Nanobody variants against a DUF35 domain-containing protein

The target is a DUF35 domain-containing protein from Pseudomonadota.

Target sequence: MPGVEKGPGPDAVFAAKLAEGTFEIQKCGGCGTHVFHPRVICPACGGADLGWVTPTGRGTVYARTVVRRKPERGGDYNVVLVDLEEGVRMMSRIDGIAHDRIVAGLKVTASVGEGAEGEPAVVFLPEGGAQ

Starting nanobody, numbered sequentially: EVQLLESGGGEVQPGGSLRLSCAASGFTVSDYMMSWYRQAPGKQREWVSTITRRGVTAYAESVKGRFTISRDNAKNTLYLQMSSLRAEDTAVYYCAKVEPKPVTRGKPPDLYWGQGTLVTVKP

A model of the two together, with the target as the first chain:
Amino acid sequence: MPGVEKGPGPDAVFAAKLAEGTFEIQKCGGCGTHVFHPRVICPACGGADLGWVTPTGRGTVYARTVVRRKPERGGDYNVVLVDLEEGVRMMSRIDGIAHDRIVAGLKVTASVGEGAEGEPAVVFLPEGGAQ
Amino acid sequence: EVQLLESGGGEVQPGGSLRLSCAASGFTVSDYMMSWYRQAPGKQREWVSTITRRGVTAYAESVKGRFTISRDNAKNTLYLQMSSLRAEDTAVYYCAKVEPKPVTRGKPPDLYWGQGTLVTVKP
């Protein structure tokens, strides 16, 4: 199809930034809404002017669960939903704290680490560092 | 002291291959995310590839399928195998150690760079 723009989609752009150690989320140039997951169209206003910005990195745990896994497969891990100050919600994990001490309302700070498969990913630590 | 020394650059015909090496000292390469970047004359630095501590690799779209990042932990050395080289691959190539840091407003992660090695793909 002539006219179809080619280039990395927003998911690929986000993944490349993480592989550089950089965490950015989208911000709509039309309405100012922050966006995650990465998209081509702003979910709030329908505009296509989505830029990339560095968030403050501060967030609050909205929900958590612990996935039980045998020690030979890496052991138990947590899955959390974190609300960033910018108003977006992310699924991730928290390192540096016992799983049973993760509660809704816990203040956390983003970092770039490795996800469950060893890929570059955003992970969180308790605000003030590991406990 | 952290040191990174790139080598293996040179001139190559289009479609050719080169393997770049990055000898590291002062740290263990498998303890960090390690990356290759490149900078063509008059252009900004461009990310090329990353290997994570657990060995997962990632590539810029422009090099996928043509470049392979790897490491040899016994030699403490990072590699970039380049094949199917094109004129647009002409650049100085740098290896980089990526320091993990908490995200802070407006600050990039710390990167430690080597001196670079020049790759020239003839027109």

Every structure here is predicted, and each binding outcome is computed from those models rather than measured.

Step 1 is P100->W in the nanobody's CDR3, and it underperforms the starting design in silico by a wide margin. The proline only grazes target V112, yet with tryptophan the complex can no longer be modelled reliably. Lost contact explains little, so the proline may be shaping the loop, or the indole may have no room.

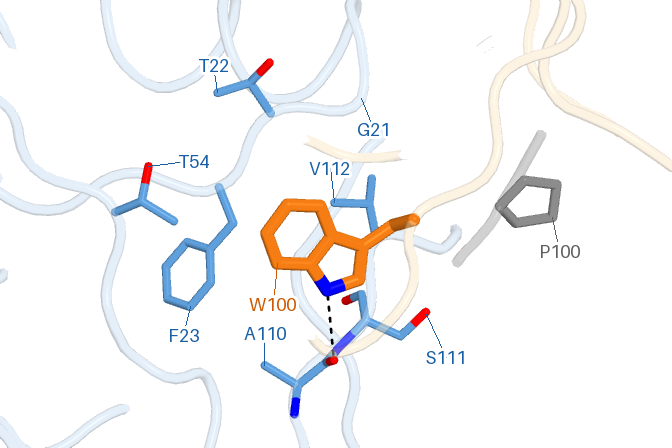
P100->W near target G21, F23 and V112, with the old side chain gray, the new one orange and target residues blue. Here and below, any dashes link polar atoms that lie close in one sampled model; the text follows the consensus of the predictions, so the two can differ.

Step 2, A58->V in CDR2, is expected to enhance affinity. Alanine scarcely reaches target A19, whereas valine rests against both A19 and P120, its extra methyl groups probably filling a small hydrophobic gap. This variant becomes the incumbent, the design on which further mutations are made until another outperforms it.

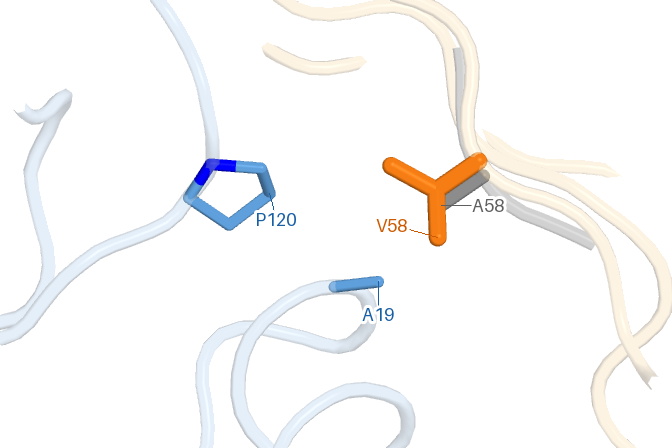
A58->V with target A19 and P120.

Step 3 makes R53->K in CDR2 and leaves predicted affinity about the same. Lysine keeps the backbone hydrogen bond to target E114 and lies against that residue, but the arginine's salt bridge is gone. That charge pair seems to add little. The incumbent keeps R53.

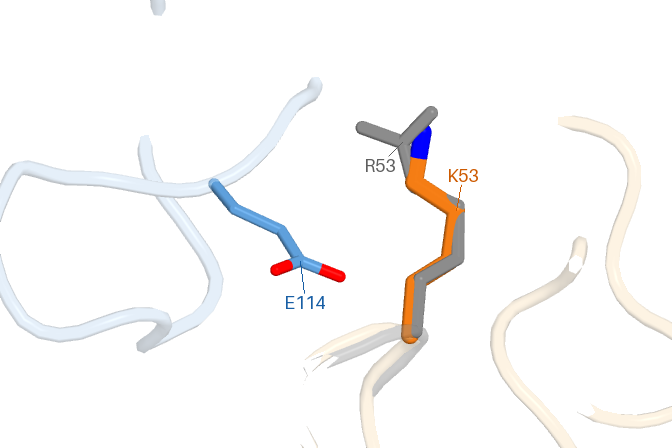
R53->K beside target E114.

In step 4, M33->I in CDR1 is expected to reduce affinity sharply. Methionine contacts target P120, while the isoleucine variant has no dependable placement on the target. A shorter side chain that branches next to the backbone may fail to reach this surface or may crowd its own loop. The mutation is dropped.

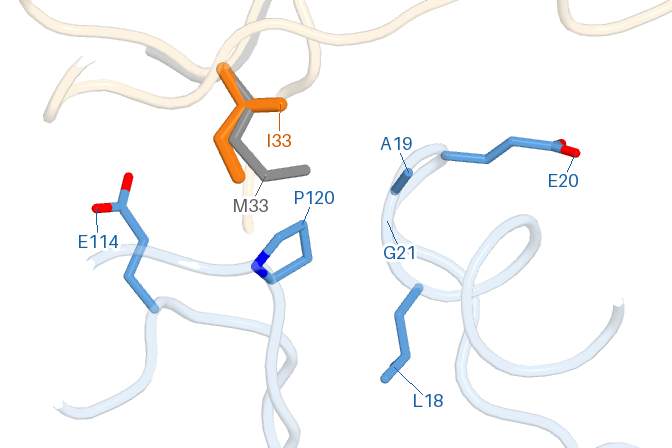
M33->I with target A19, E114 and P120.

Step 5 combines T52->S + V103->G, and the pair heavily underperforms in silico. In the incumbent, T52 of CDR2 touches target E114 and P120 and hydrogen bonds to the G118 backbone. V103 of CDR3 nestles among target F23, G57 and A110, with a backbone hydrogen bond to A110. The double mutant yields no trustworthy complex and is set aside. Both mutations remove nonpolar surface, a plausible cause, but their effects cannot be separated.

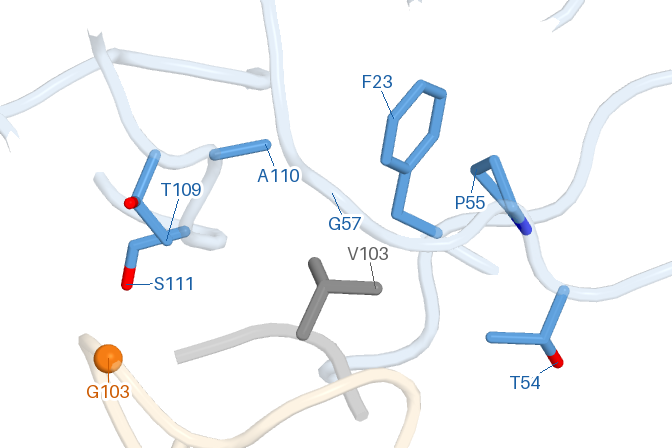
V103->G near target F23, G57 and A110, with the variant laid onto the earlier design's pose.

Step 6, M33->W, outperforms the incumbent in silico and replaces it. Where methionine meets only target P120, tryptophan also covers A19, V112, G113 and E114, and hydrogen bonds to E114. Taken with the isoleucine result, this suggests that the site rewards reach and a broad, flat surface more than hydrophobicity alone.

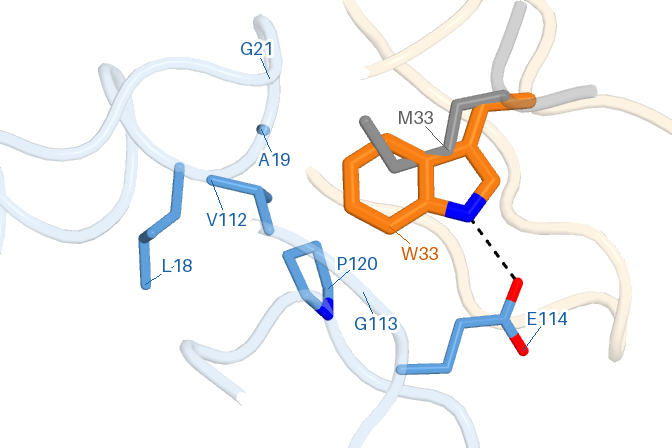
M33->W among target A19, V112, G113, E114 and P120.

With step 7, P109->N in CDR3, expected affinity holds level. Asparagine sits against target G21 just as proline does, and its amide gains no hydrogen bond to the target. The proline ring appears dispensable here, but the incumbent stays as it is.

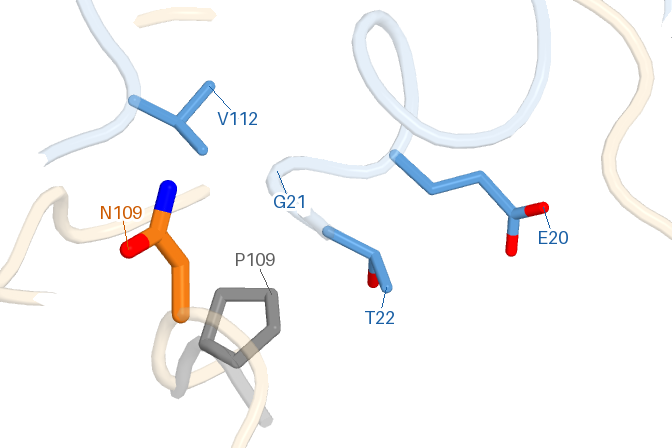
P109->N near target E20, G21 and T22.

Step 8 is V103->P, which roughly matches the incumbent in silico. Proline retains contact with target F23 and A110 but gives up G57 and S111. The backbone hydrogen bond to A110 also goes, consistent with proline having no amide hydrogen. The contacts do not explain why these losses cost so little. V103 stays.

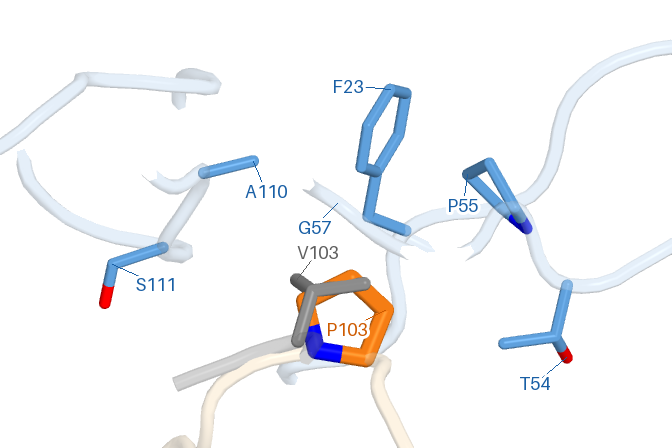
V103->P with target F23, G57, A110 and S111.

Step 9, R53->L, makes no appreciable difference to predicted affinity and is not adopted. Leucine still leans on target E114 and keeps the backbone hydrogen bond to it, while the salt bridge disappears, as does the contact of binder V58 with target A19. As with lysine, the inference is that position 53 does not depend on its salt bridge.

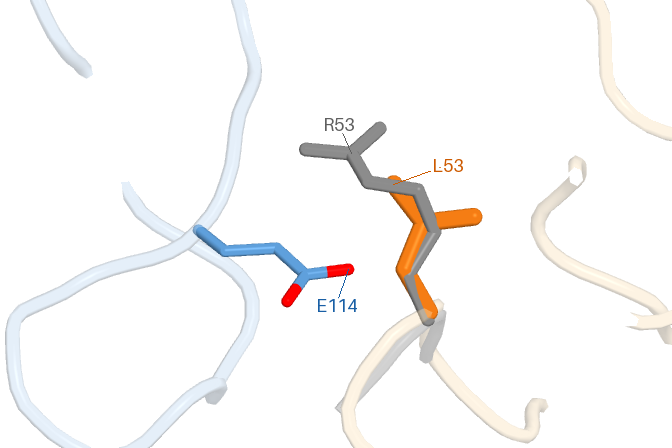
R53->L beside target E114.

Step 10 brings P108->L + P109->H into CDR3, and together they are expected to enhance affinity. P108 has no consistent target contact, but leucine lies across target G21, T22, F23, S111 and V112 and forms a backbone hydrogen bond with G21. Histidine keeps its predecessor's contact with target G21 and adds E20, hydrogen bonding to its backbone.

The effects spread. Binder G106 now pairs its backbone with target F23, binder P102 reaches target L125, and binder V58 reaches target A16. In exchange, binder W33 loses target A19, and binder Y37 loses contacts with target E20. Removing two prolines may let the loop settle closer, though neither mutation can be credited alone. Both enter the incumbent.

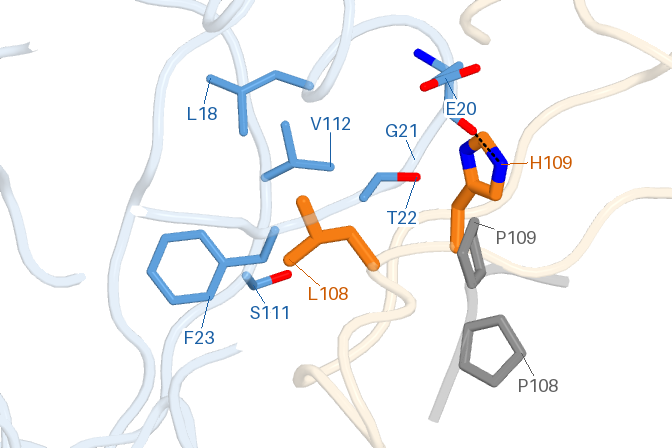
P108->L + P109->H near target E20, G21, F23 and V112, with the old binder laid onto the new pose.

For step 11, P102->I + G106->F in CDR3, a large reduction in affinity is expected. Residue 102 trades target L125 for T109, and phenylalanine loses the glycine's backbone bond to target F23 without finding a lasting contact. The nanobody shifts, recovering the W33 and Y37 contacts lost in step 10. However, binder L108 loses its backbone bond to target G21, and binder R54 its salt bridge to target E114. The added bulk may distort CDR3, and the pair is discarded.

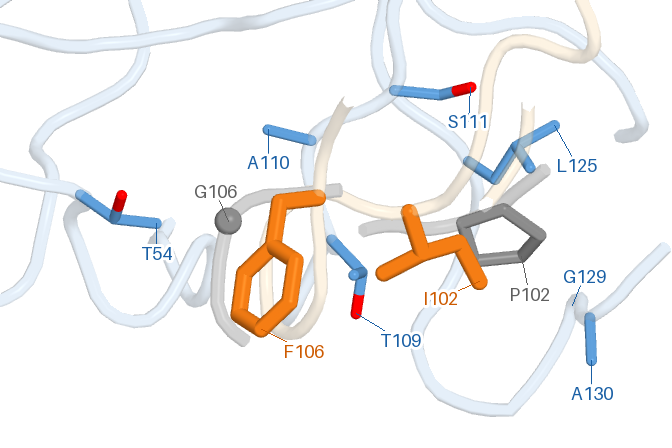
P102->I + G106->F with target T109, S111 and L125.

Step 12 repeats V103->P on the current incumbent, and this time it underperforms in silico. Proline touches only target A110, losing F23, G57 and the backbone bond. Binder K107 gains a hydrogen bond to target T22, but binder K101 loses one to target S111, and binder P102 leaves target L125. The loop carrying L108 and H109 seems less able to accommodate proline here, so valine remains.

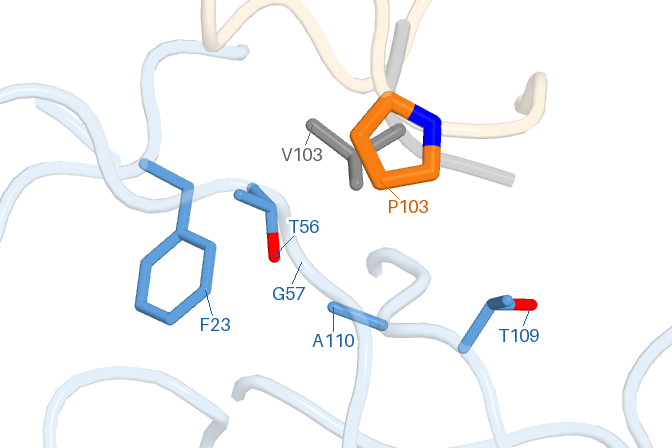
V103->P near target F23, G57 and A110.

K107->F in CDR3, step 13, is expected to reduce affinity. Lysine merely brushes target G21, and phenylalanine makes only glancing contact with G21 and T22, so its ring probably stays exposed. Binder H109 also loses its hydrogen bond and packing with target E20, which may account for the decline. K107 is retained.

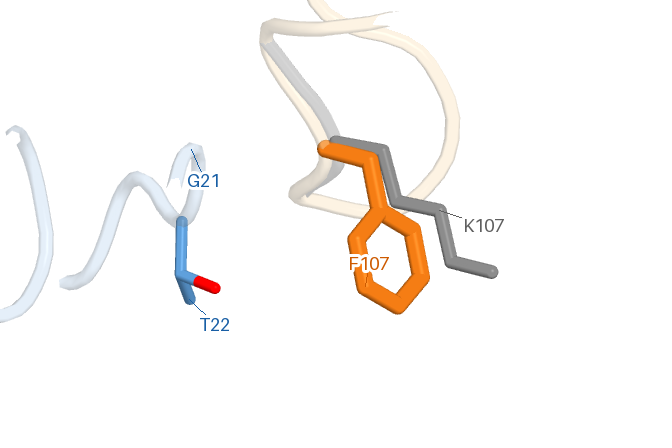
K107->F beside target G21 and T22.

Step 14 makes H109->Y, which underperforms the incumbent in silico. Tyrosine preserves contact with target E20 and G21 and extends hydrogen bonding from the E20 backbone to those of A19 and G21. Meanwhile binder R54 loses its bond to the target A116 backbone, and binder V58 parts from target A16. The larger ring may gain locally at the expense of CDR2. Histidine stays.

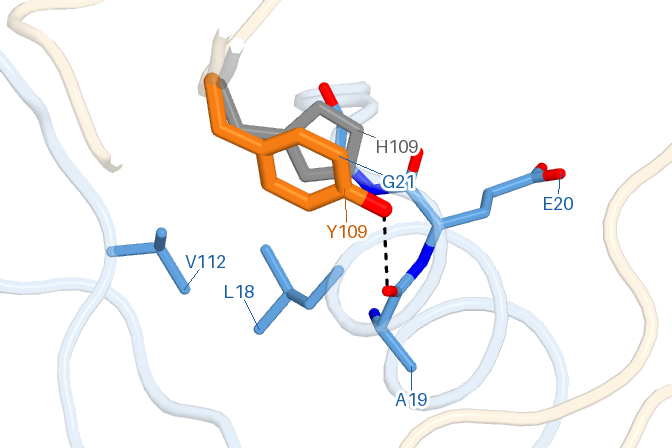
H109->Y with target A19, E20 and G21.

Predicted affinity is essentially unchanged by step 15, P102->A, and the incumbent stands. Alanine exchanges target L125 for T109, as isoleucine does in step 11. That exchange is therefore unlikely to explain the earlier drop, which points toward G106->F or the greater bulk of isoleucine.

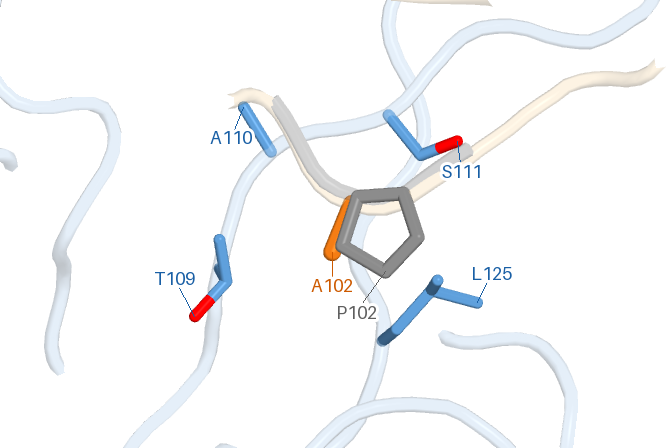
P102->A near target T109 and L125.

Step 16, G106->W, underperforms severely in silico and is rejected. Tryptophan contacts target G21 and V112, and its backbone bonds to G21 in place of F23. Binder T104 takes over the pairing with target F23, binder V103 loses that residue, and binder R54 loses hydrogen bonds to target E114 and G115. Both variants with an aromatic residue at 106 fare badly, suggesting that the loop needs glycine's small size or backbone freedom.

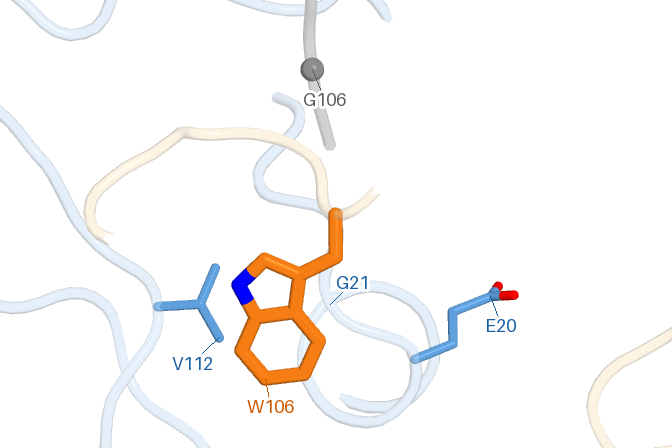
G106->W near target E20, G21 and V112, with the old binder laid onto the new pose.

In step 17, P100->E is expected to reduce affinity greatly. Proline skims target S111 and V112, and glutamate is just as loosely placed by V112, G113 and E114. The nanobody moves on the target, breaking the backbone bonds from binder G106 to target F23 and from binder R54 to target E114. Repulsion from E114 may contribute, but since tryptophan also does poorly, a loop-shaping role for proline fits both results better. P100 is kept.

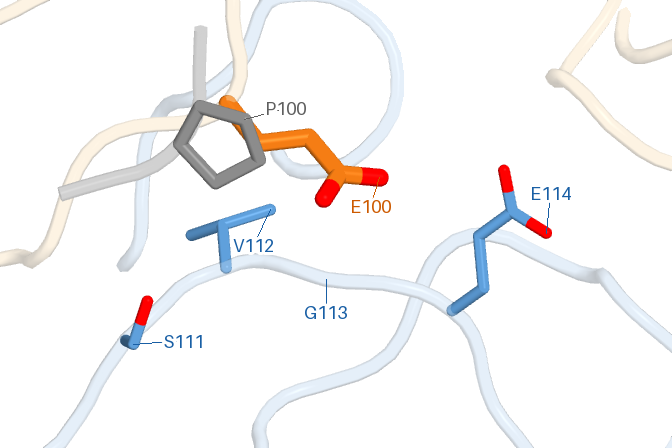
P100->E with target S111, V112, G113 and E114.

The best design of the series is the incumbent from step 10. It carries M33->W + A58->V + P108->L + P109->H, has a confidently predicted interface, and far outperforms the starting nanobody in silico.

Final sequence: EVQLLESGGGEVQPGGSLRLSCAASGFTVSDYWMSWYRQAPGKQREWVSTITRRGVTVYAESVKGRFTISRDNAKNTLYLQMSSLRAEDTAVYYCAKVEPKPVTRGKLHDLYWGQGTLVTVKP

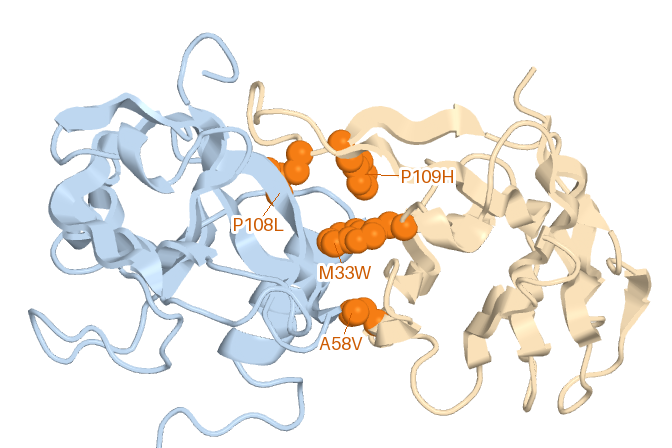
The whole final complex, with the target pale blue, the binder pale orange and side chains that differ from the start as orange spheres.

The predictions favor a binder that covers both the target's A16 to F23 stretch and its A110 to P120 stretch. On the nanobody, that means a broad aromatic side chain at 33, a compact hydrophobic valine at 58, and the pairing of leucine at 108 with histidine at 109 around target G21. Valine suits 103, where it supplies nonpolar contact and a backbone bond to target A110. Binder Y37, W47 and T50 meet the target helix, and binder T52, R54 and V56 line the target's E114 to P120 segment, though none of these is varied alone. Position 53 accepts lysine or leucine, and 102 accepts alanine.

The predictions also favor keeping P100 and G106, which probably set the shape of CDR3. They disfavor isoleucine at 33, aromatic residues at 106 or 107, tyrosine at 109, trimming 52 and 103 together, and proline at 103 once L108 and H109 are present. New contacts at a mutated residue are best weighed against what the rest of the modelled interface loses.